Fitting a minibinder to ribosomal protein S9

How does a small protein grip a surface where exposed hydrophobic side chains lie among arginines and lysines? Covering nonpolar groups is generally favorable, but taking water away from a charge is costly unless a partner compensates. This site on bacterial 30S ribosomal protein S9 poses both problems at once.

The target sequence: MVKGIKNLKYYQAIGRRKEAVARVRLYLVGSNKTASIKNPMTGSSLKISQGEIYVNGKLISQLFPRQIDKARYLVPLKITNNEDRFAISILVQGGGKNGQLEAIIHGLARAIEKVDHDQYRPTLKKHGLLTRDPRVRERRKVGMGGKARRKKQSPKR

The starting binder, 64 residues long: DKEKMRRAWKAFTKLMDALDDLRDELGDDEEIEDFMIELFDDYHDFMMEQVGPEFIDFPNSQDD

Modelled complex:
Amino acid sequence: MVKGIKNLKYYQAIGRRKEAVARVRLYLVGSNKTASIKNPMTGSSLKISQGEIYVNGKLISQLFPRQIDKARYLVPLKITNNEDRFAISILVQGGGKNGQLEAIIHGLARAIEKVDHDQYRPTLKKHGLLTRDPRVRERRKVGMGGKARRKKQSPKR
Amino acid sequence: DKEKMRRAWKAFTKLMDALDDLRDELGDDEEIEDFMIELFDDYHDFMMEQVGPEFIDFPNSQDD
Repeated sequence: MVKGIKNLKYYQAIGRRKEAVARVRLYLVGSNKTASIKNPMTGSSLKISQGEIYVNGKLISQLFPRQIDKARYLVPLKITNNEDRFAISILVQGGGKNGQLEAIIHGLARAIEKVDHDQYRPTLKKHGLLTRDPRVRERRKVGMGGKARRKKQSPKR
Repeated sequence: DKEKMRRAWKAFTKLMDALDDLRDELGDDEEIEDFMIELFDDYHDFMMEQVGPEFIDFPNSQDD
């Protein structure tokens, strides 16, 4: 049995609006239903339940209480049917509140793509939530990182 | 000084922009993205030590 707290698996990505940067982590929570992480604002333990989203150590609804903002940040999760699947921790800085919200949306979409590229990428790309993906298929087959053409191996492709 | 903090953040985001361009040119390289994430985490830790949590507390765009 995997030990949930000490051996949590997660997917992570960075989202950006020009001045705002968001690091998004989607924690896989099995039978434990929670992820225990270090609160980035206090250093103490923070428990995040499945389906919850924390931003900078606070529930996202405390930072973005307006219904219009909530409708926006839930989009990446709703269109991929992942609203209640992960315990989500986000660290965001820079920009204004709206810029941070956009960075969060971008980071959520990129992180969800990493969960299951084939299942989620088409929907996320269709909604314009992924700004780049020219190598996403190659990453799944070979982790060449786009450098495959720079070494003596590149000429083969 | 809030202005000093804004200038520091602007400088940091220019670095992130350059790394993002590099990541894109290398075909969406995940190692570059992981480096960007680590750099952001390190910046956050540094600012928590130097300023404390108030450096992150941005108000709503209208409430400040």

Every structure here, and every effect on binding, comes from a computer model's assessment of the interface rather than from measurement.

At the start, binder W9, I37 and F40 lie against the target's strands, while binder D17, D20, D28, E33 and D41 pair with positive side chains. Each candidate makes replacements in the template, meaning the best design so far, and is compared with it.

What happens with W9->S + L26->H + F40->Y?

Prediction: Binding is expected to diminish. In the first helix, W9 hydrogen-bonds to the backbone of target E19 and covers target V21, Q93 and G94, and serine keeps none of this. Y40 adds hydrogen bonds to the target backbone, position 26 stays out of contact, and the binder shifts. Losing the tryptophan is the likeliest cause, though it is not tested alone.

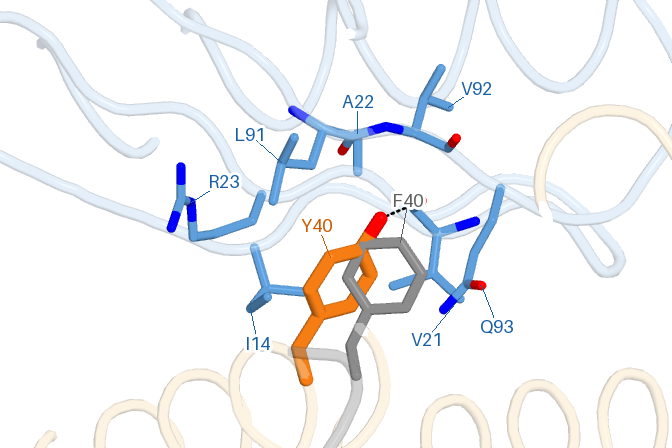
F40->Y, with the old side chain gray, the new one orange, and target residues including V21, R23 and L91 blue. Only one of the repeated predictions is pictured each time, with dashes for its possible hydrogen bonds; a bond that most other predictions lack is treated as absent in the text.

How does F40->W + F58->L fare?

Prediction: The pair is predicted to destabilize the complex. In the second helix, W40 retains phenylalanine's contacts with target V21, R23, L91 and Q93 and adds A22 and V92. In the third, L58 loses a glancing contact with target G95. These contacts do not readily explain the decline.

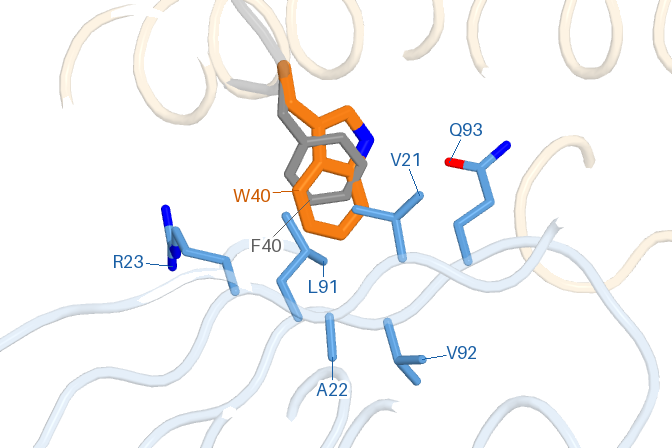
F40->W beside target V21, A22, R23, L91, V92 and Q93.

What about D24->K + L26->A + D28->A?

Prediction: Modelled binding diminishes sharply, and the binder can no longer be placed reliably. In the template, loop residue D28 forms a salt bridge with target R110, and D24 grazes target R132. Removing two acids and adding a lysine near these arginines plausibly spoils the charge match.

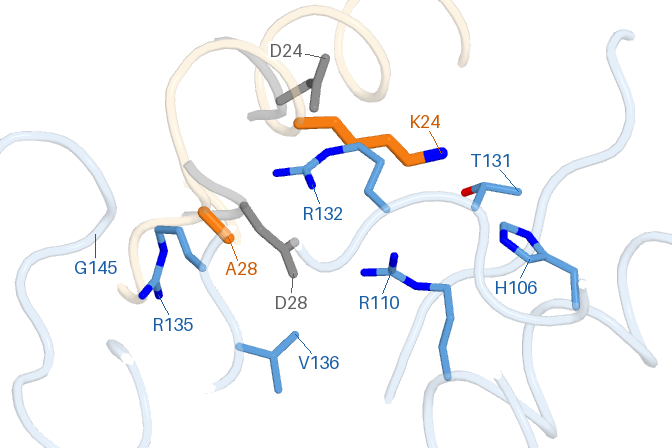
D28->A and D24->K on the template's pose, near target R110, R132 and R135.

What follows from L26->I + E33->Q?

Prediction: This candidate is predicted to destabilize the complex greatly, leaving its geometry uncertain. E33, in the second helix, bridges to target R110 and K114 and hydrogen-bonds to the backbone of target I14. Glutamine has a similar shape but no charge, which may be the trouble, although L26, without target contacts, could matter to the fold.

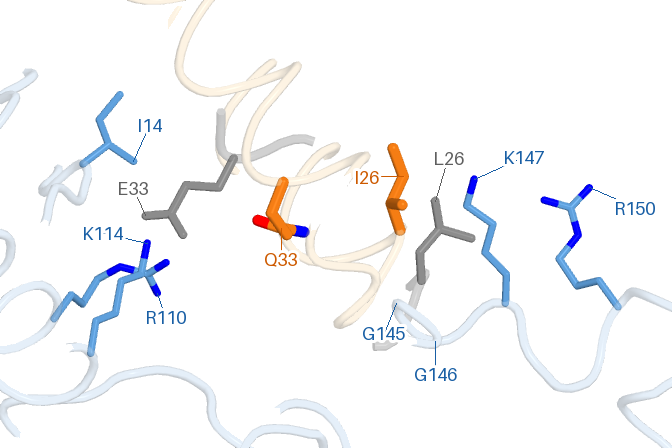
E33->Q and L26->I on the template's pose, with target I14, R110 and K114.

And L26->I + E33->R + Y43->L?

Prediction: Computed binding diminishes steeply, with no dependable arrangement of the partners. Arginine at 33 would face target R110 and K114, so repulsion is a reasonable inference. Y43 only brushes target Q93, but neither accompanying replacement can be ruled out.

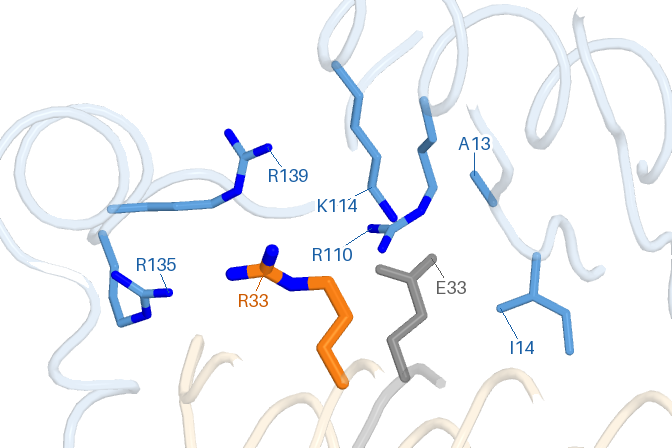
E33->R on the template's pose, near target I14, R110 and K114.

What does D28->E + D29->E do in the loop after the first helix?

Prediction: Binding is predicted to stay about the same, so the starting design remains the template. Position 28 loses its salt bridge to target R110, while position 29, previously free, just reaches that arginine. New contacts elsewhere, including a hydrogen bond from the backbone of binder F55 to target Q93, may compensate.

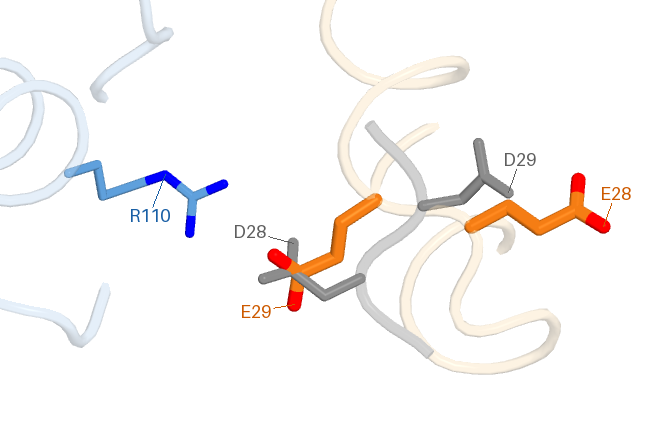
D28->E and D29->E beside target R110.

Where does T13->V + D20->E lead?

Prediction: It is predicted to boost binding, and this candidate becomes the template. Both positions lie in the first helix. Valine rests against target E19 as threonine does, while E20 keeps the salt bridge to target R16 and adds one to R132. The longer acid may help, but its effect cannot be separated from valine's.

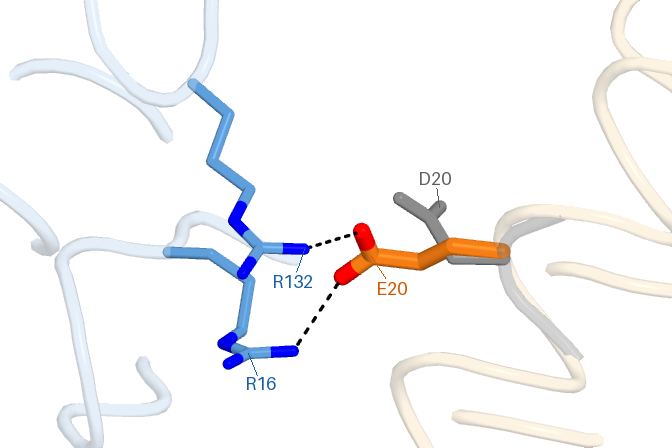
D20->E with target R16 and R132.

What should we expect of D57->E + P59->I + D63->E?

Prediction: Together they are predicted to stabilize the complex, and all are carried forward. In the third helix, E57 makes fuller contact with target M41, and I59 just reaches target G95. E63, in the tail, has no lasting partner. Binder N60 now meets target Q93 and hydrogen-bonds to the backbone of G94, perhaps because removing a rigid proline lets the chain settle differently.

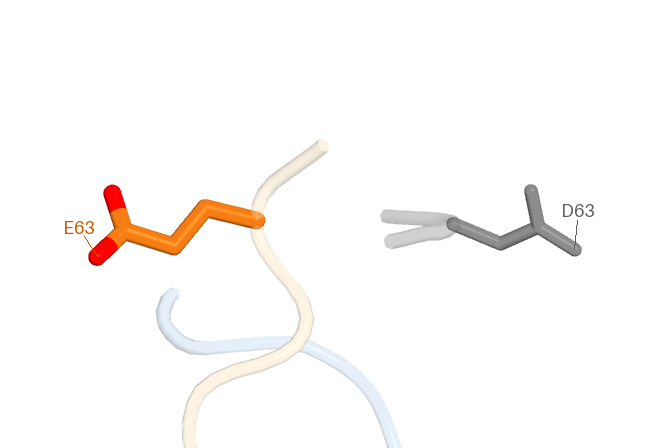
D63->E, with no target residue near enough to be drawn.

How does the complex respond to E30->A + D34->Y?

Prediction: It is destabilized in the model. Early in the second helix, E30 hydrogen-bonds to the backbone of target M1, while D34 pairs with target K3 and hydrogen-bonds to Q12. Alanine makes no contact and tyrosine only skims target Q12, so the lost polar interactions are the probable cost.

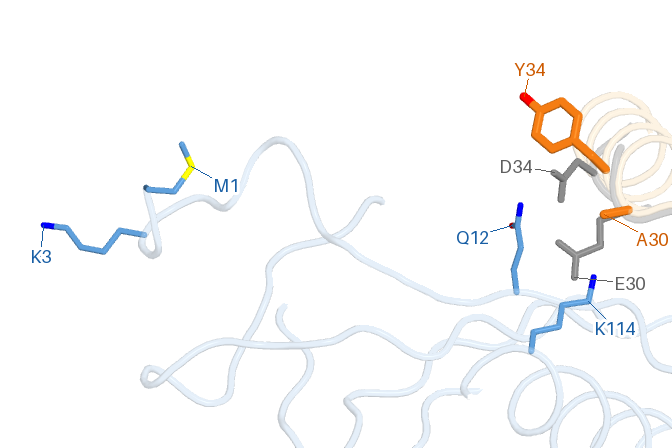
D34->Y and E30->A with target M1, K3, Q12 and K114.

What comes of R23->Q + E33->Y + P53->S?

Prediction: Binding is predicted to diminish greatly. Binder Q23 removes a positive charge from beside target R110, and S53 leans more fully on target M41. Y33 lies against target A13, R110 and K114 and keeps the backbone hydrogen bond, but cannot form glutamate's salt bridges. Binder D28 and D34 lose theirs too, and these losses may outweigh the gains.

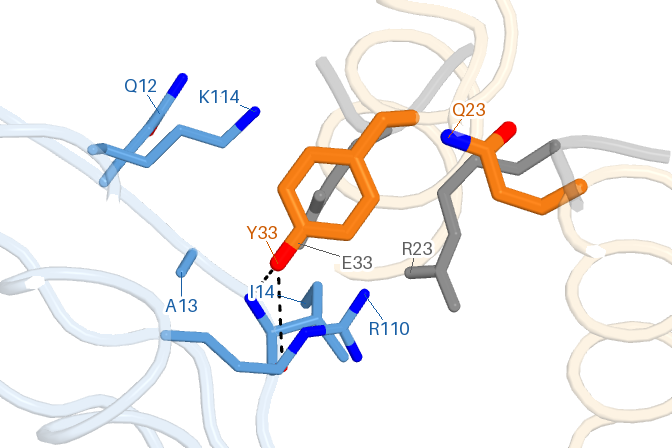
E33->Y and R23->Q near target A13, I14, R110 and K114.

What is the effect of H44->Y + N60->T?

Prediction: These replacements are predicted to destabilize the complex. Y44, in the second helix, still touches target P40 and L91 but lacks histidine's hydrogen bond to the P40 backbone. T60 gives up asparagine's hydrogen bonds to target V92, G94 and Q100. Such bonds depend on precise reach and direction, which the new side chains apparently miss.

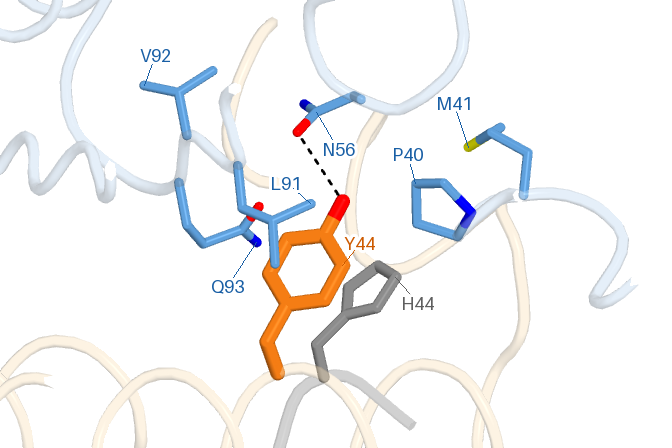
H44->Y near target P40, M41, L91 and Q93.

What if the replacements are V13->L + E20->D + I59->P?

Prediction: Expected binding diminishes. L13 still meets target E19, and D20 keeps the bridges to target R16 and R132, so reaching R132 does not require glutamate. P59 grazes the target's glycine loop, much as isoleucine does, while binder N60 loses contact with target Q93. Proline may constrain the tail, but the contacts give no clear answer.

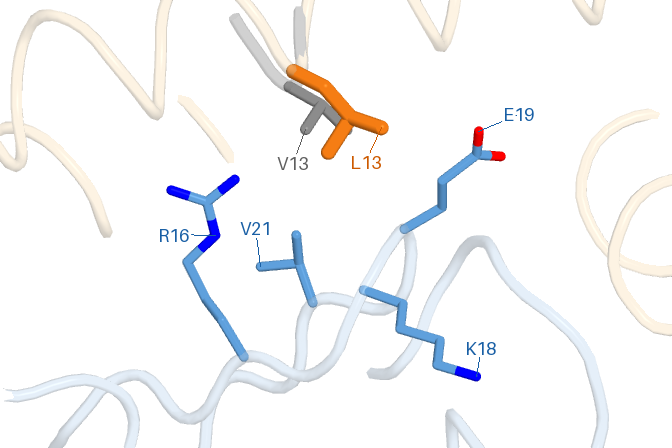
V13->L beside target R16, K18, E19 and V21.

How about M16->E + E33->I?

Prediction: The complex is predicted to be strongly destabilized, and no trustworthy placement emerges. M16, in the first helix, lightly touches target I14, R16 and V21, so glutamate would bring a charge to a partly nonpolar patch. Branched isoleucine at 33 would forfeit the bridges to target R110 and K114. Either could be responsible.

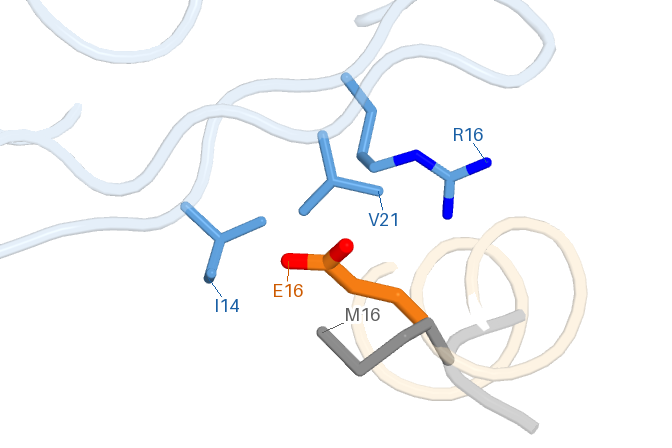
M16->E on the template's pose, with target I14, R16 and V21.

What happens with R23->Y + E33->M?

Prediction: The pair is predicted to boost binding, and both enter the template. Binder Y23 just touches target R110, removing a like-charge encounter. M33 trades glutamate's polar bonds for close contact with target A13, I14, R110 and K114, and its flexible chain may suit their hydrocarbon portions. Binder E20 meanwhile moves its salt bridging from target R16 and R132 to R110, which binder D28 releases. That arginine thus keeps an acidic partner, possibly making the trade affordable. Neither replacement can take the credit alone.

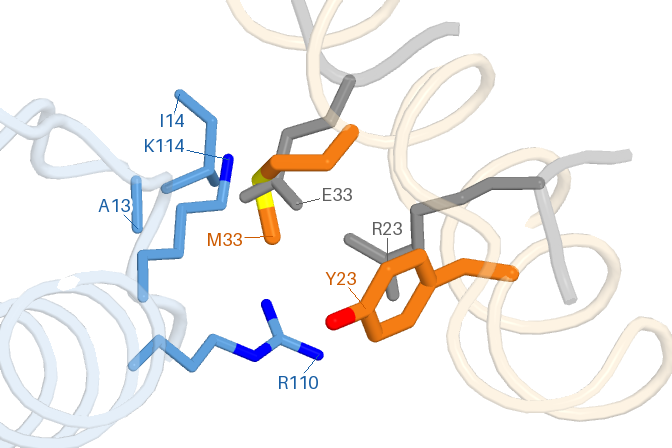
E33->M and R23->Y with target A13, I14, R110 and K114.

What does M36->Y + E63->Q bring?

Prediction: Modelled binding diminishes sharply. Y36, in the second helix, presses more fully on target I14, as Q63 does on target G96. Elsewhere, however, binder W9 loses its hydrogen bond to target E19, and binder E20 its contact with target R16. The bulkier ring may disturb the first helix, though the contacts hardly explain so large a decline.

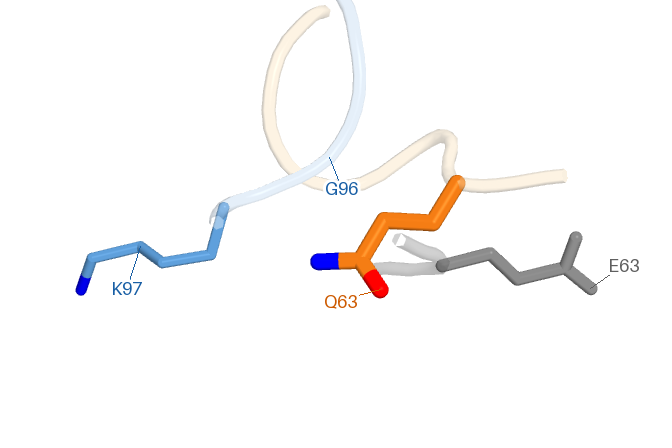
E63->Q beside target G96 and K97.

How does M33->G + S61->V + E63->D turn out?

Prediction: It is predicted to destabilize the complex severely, leaving the binder's position unresolved. Glycine removes the side chain covering target A13 and I14 and tends to weaken helices. In the tail, valine might disturb the backbone hydrogen bond between S61 and target G95, while E63 has only faint contacts to lose. The effects cannot be separated.

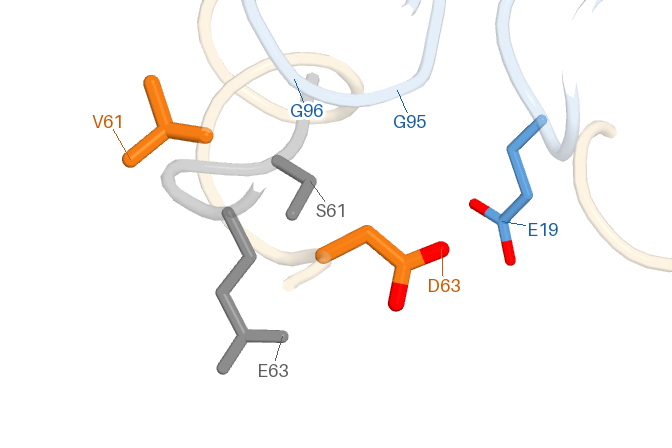
S61->V and E63->D with target E19, G95 and G96.

And what of D28->E + E30->S?

Prediction: Binding is predicted to diminish. E28 keeps the salt bridge that D28 now makes to target R121, remains near the like charge of target E113, and adds a hydrogen bond to target H117. Serine at 30 loses a salt bridge to target K114, which seems the likelier cost.

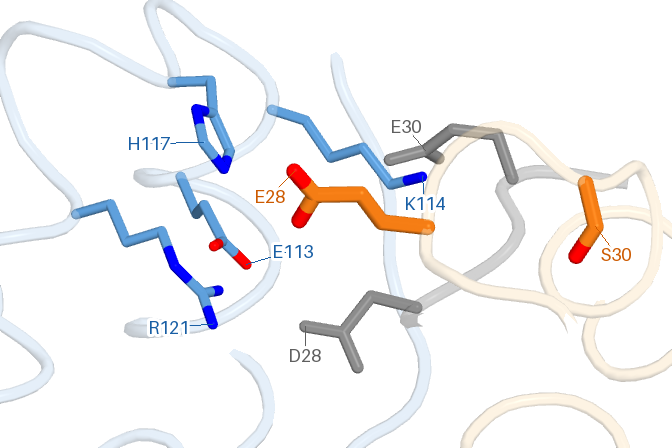
D28->E and E30->S with target E113, K114, H117 and R121.

The best design therefore carries T13->V + D20->E + R23->Y + E33->M + D57->E + P59->I + D63->E. Its interface is modelled with confidence, and it is predicted to bind far better than the start.

Its sequence: DKEKMRRAWKAFVKLMDALEDLYDELGDDEEIMDFMIELFDDYHDFMMEQVGPEFIEFINSQED

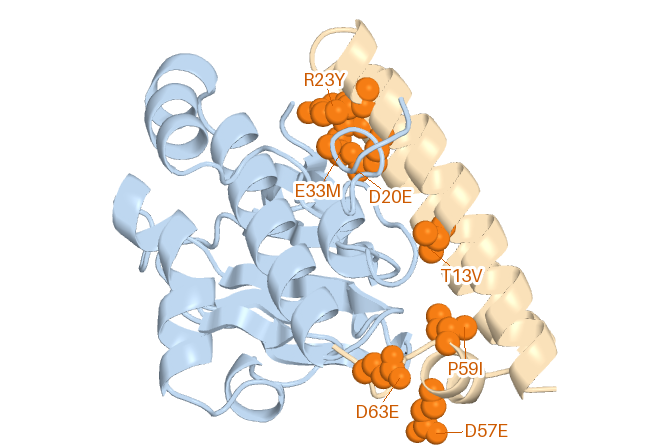
The final complex, with the target pale blue, the binder pale orange, and side chains that differ from the start as orange spheres.

What, then, does this target want? The predictions favor a nonpolar center over its strands, with binder W9 and F40 against target V21 and Q93, and binder M33 and I37 against target A13 and I14. Around that center they favor acids at binder positions 17, 20, 21, 28, 30, 34 and 41, facing the target's arginines and lysines. Binder H44, N60 and S61 complete the interface with hydrogen bonds to the backbone of target loops.

Position 33 calls for particular care. The predictions accept glutamate and prefer methionine together with binder Y23, whereas candidates bearing glutamine, arginine, tyrosine, isoleucine or glycine at 33 all fare far worse. They also disfavor candidates that shrink W9, enlarge the side chains at 36 or 40, restore proline at 59, or remove paired acids without compensation. Because the replacements always come in groups, these preferences are firmer for the combinations than for any single residue.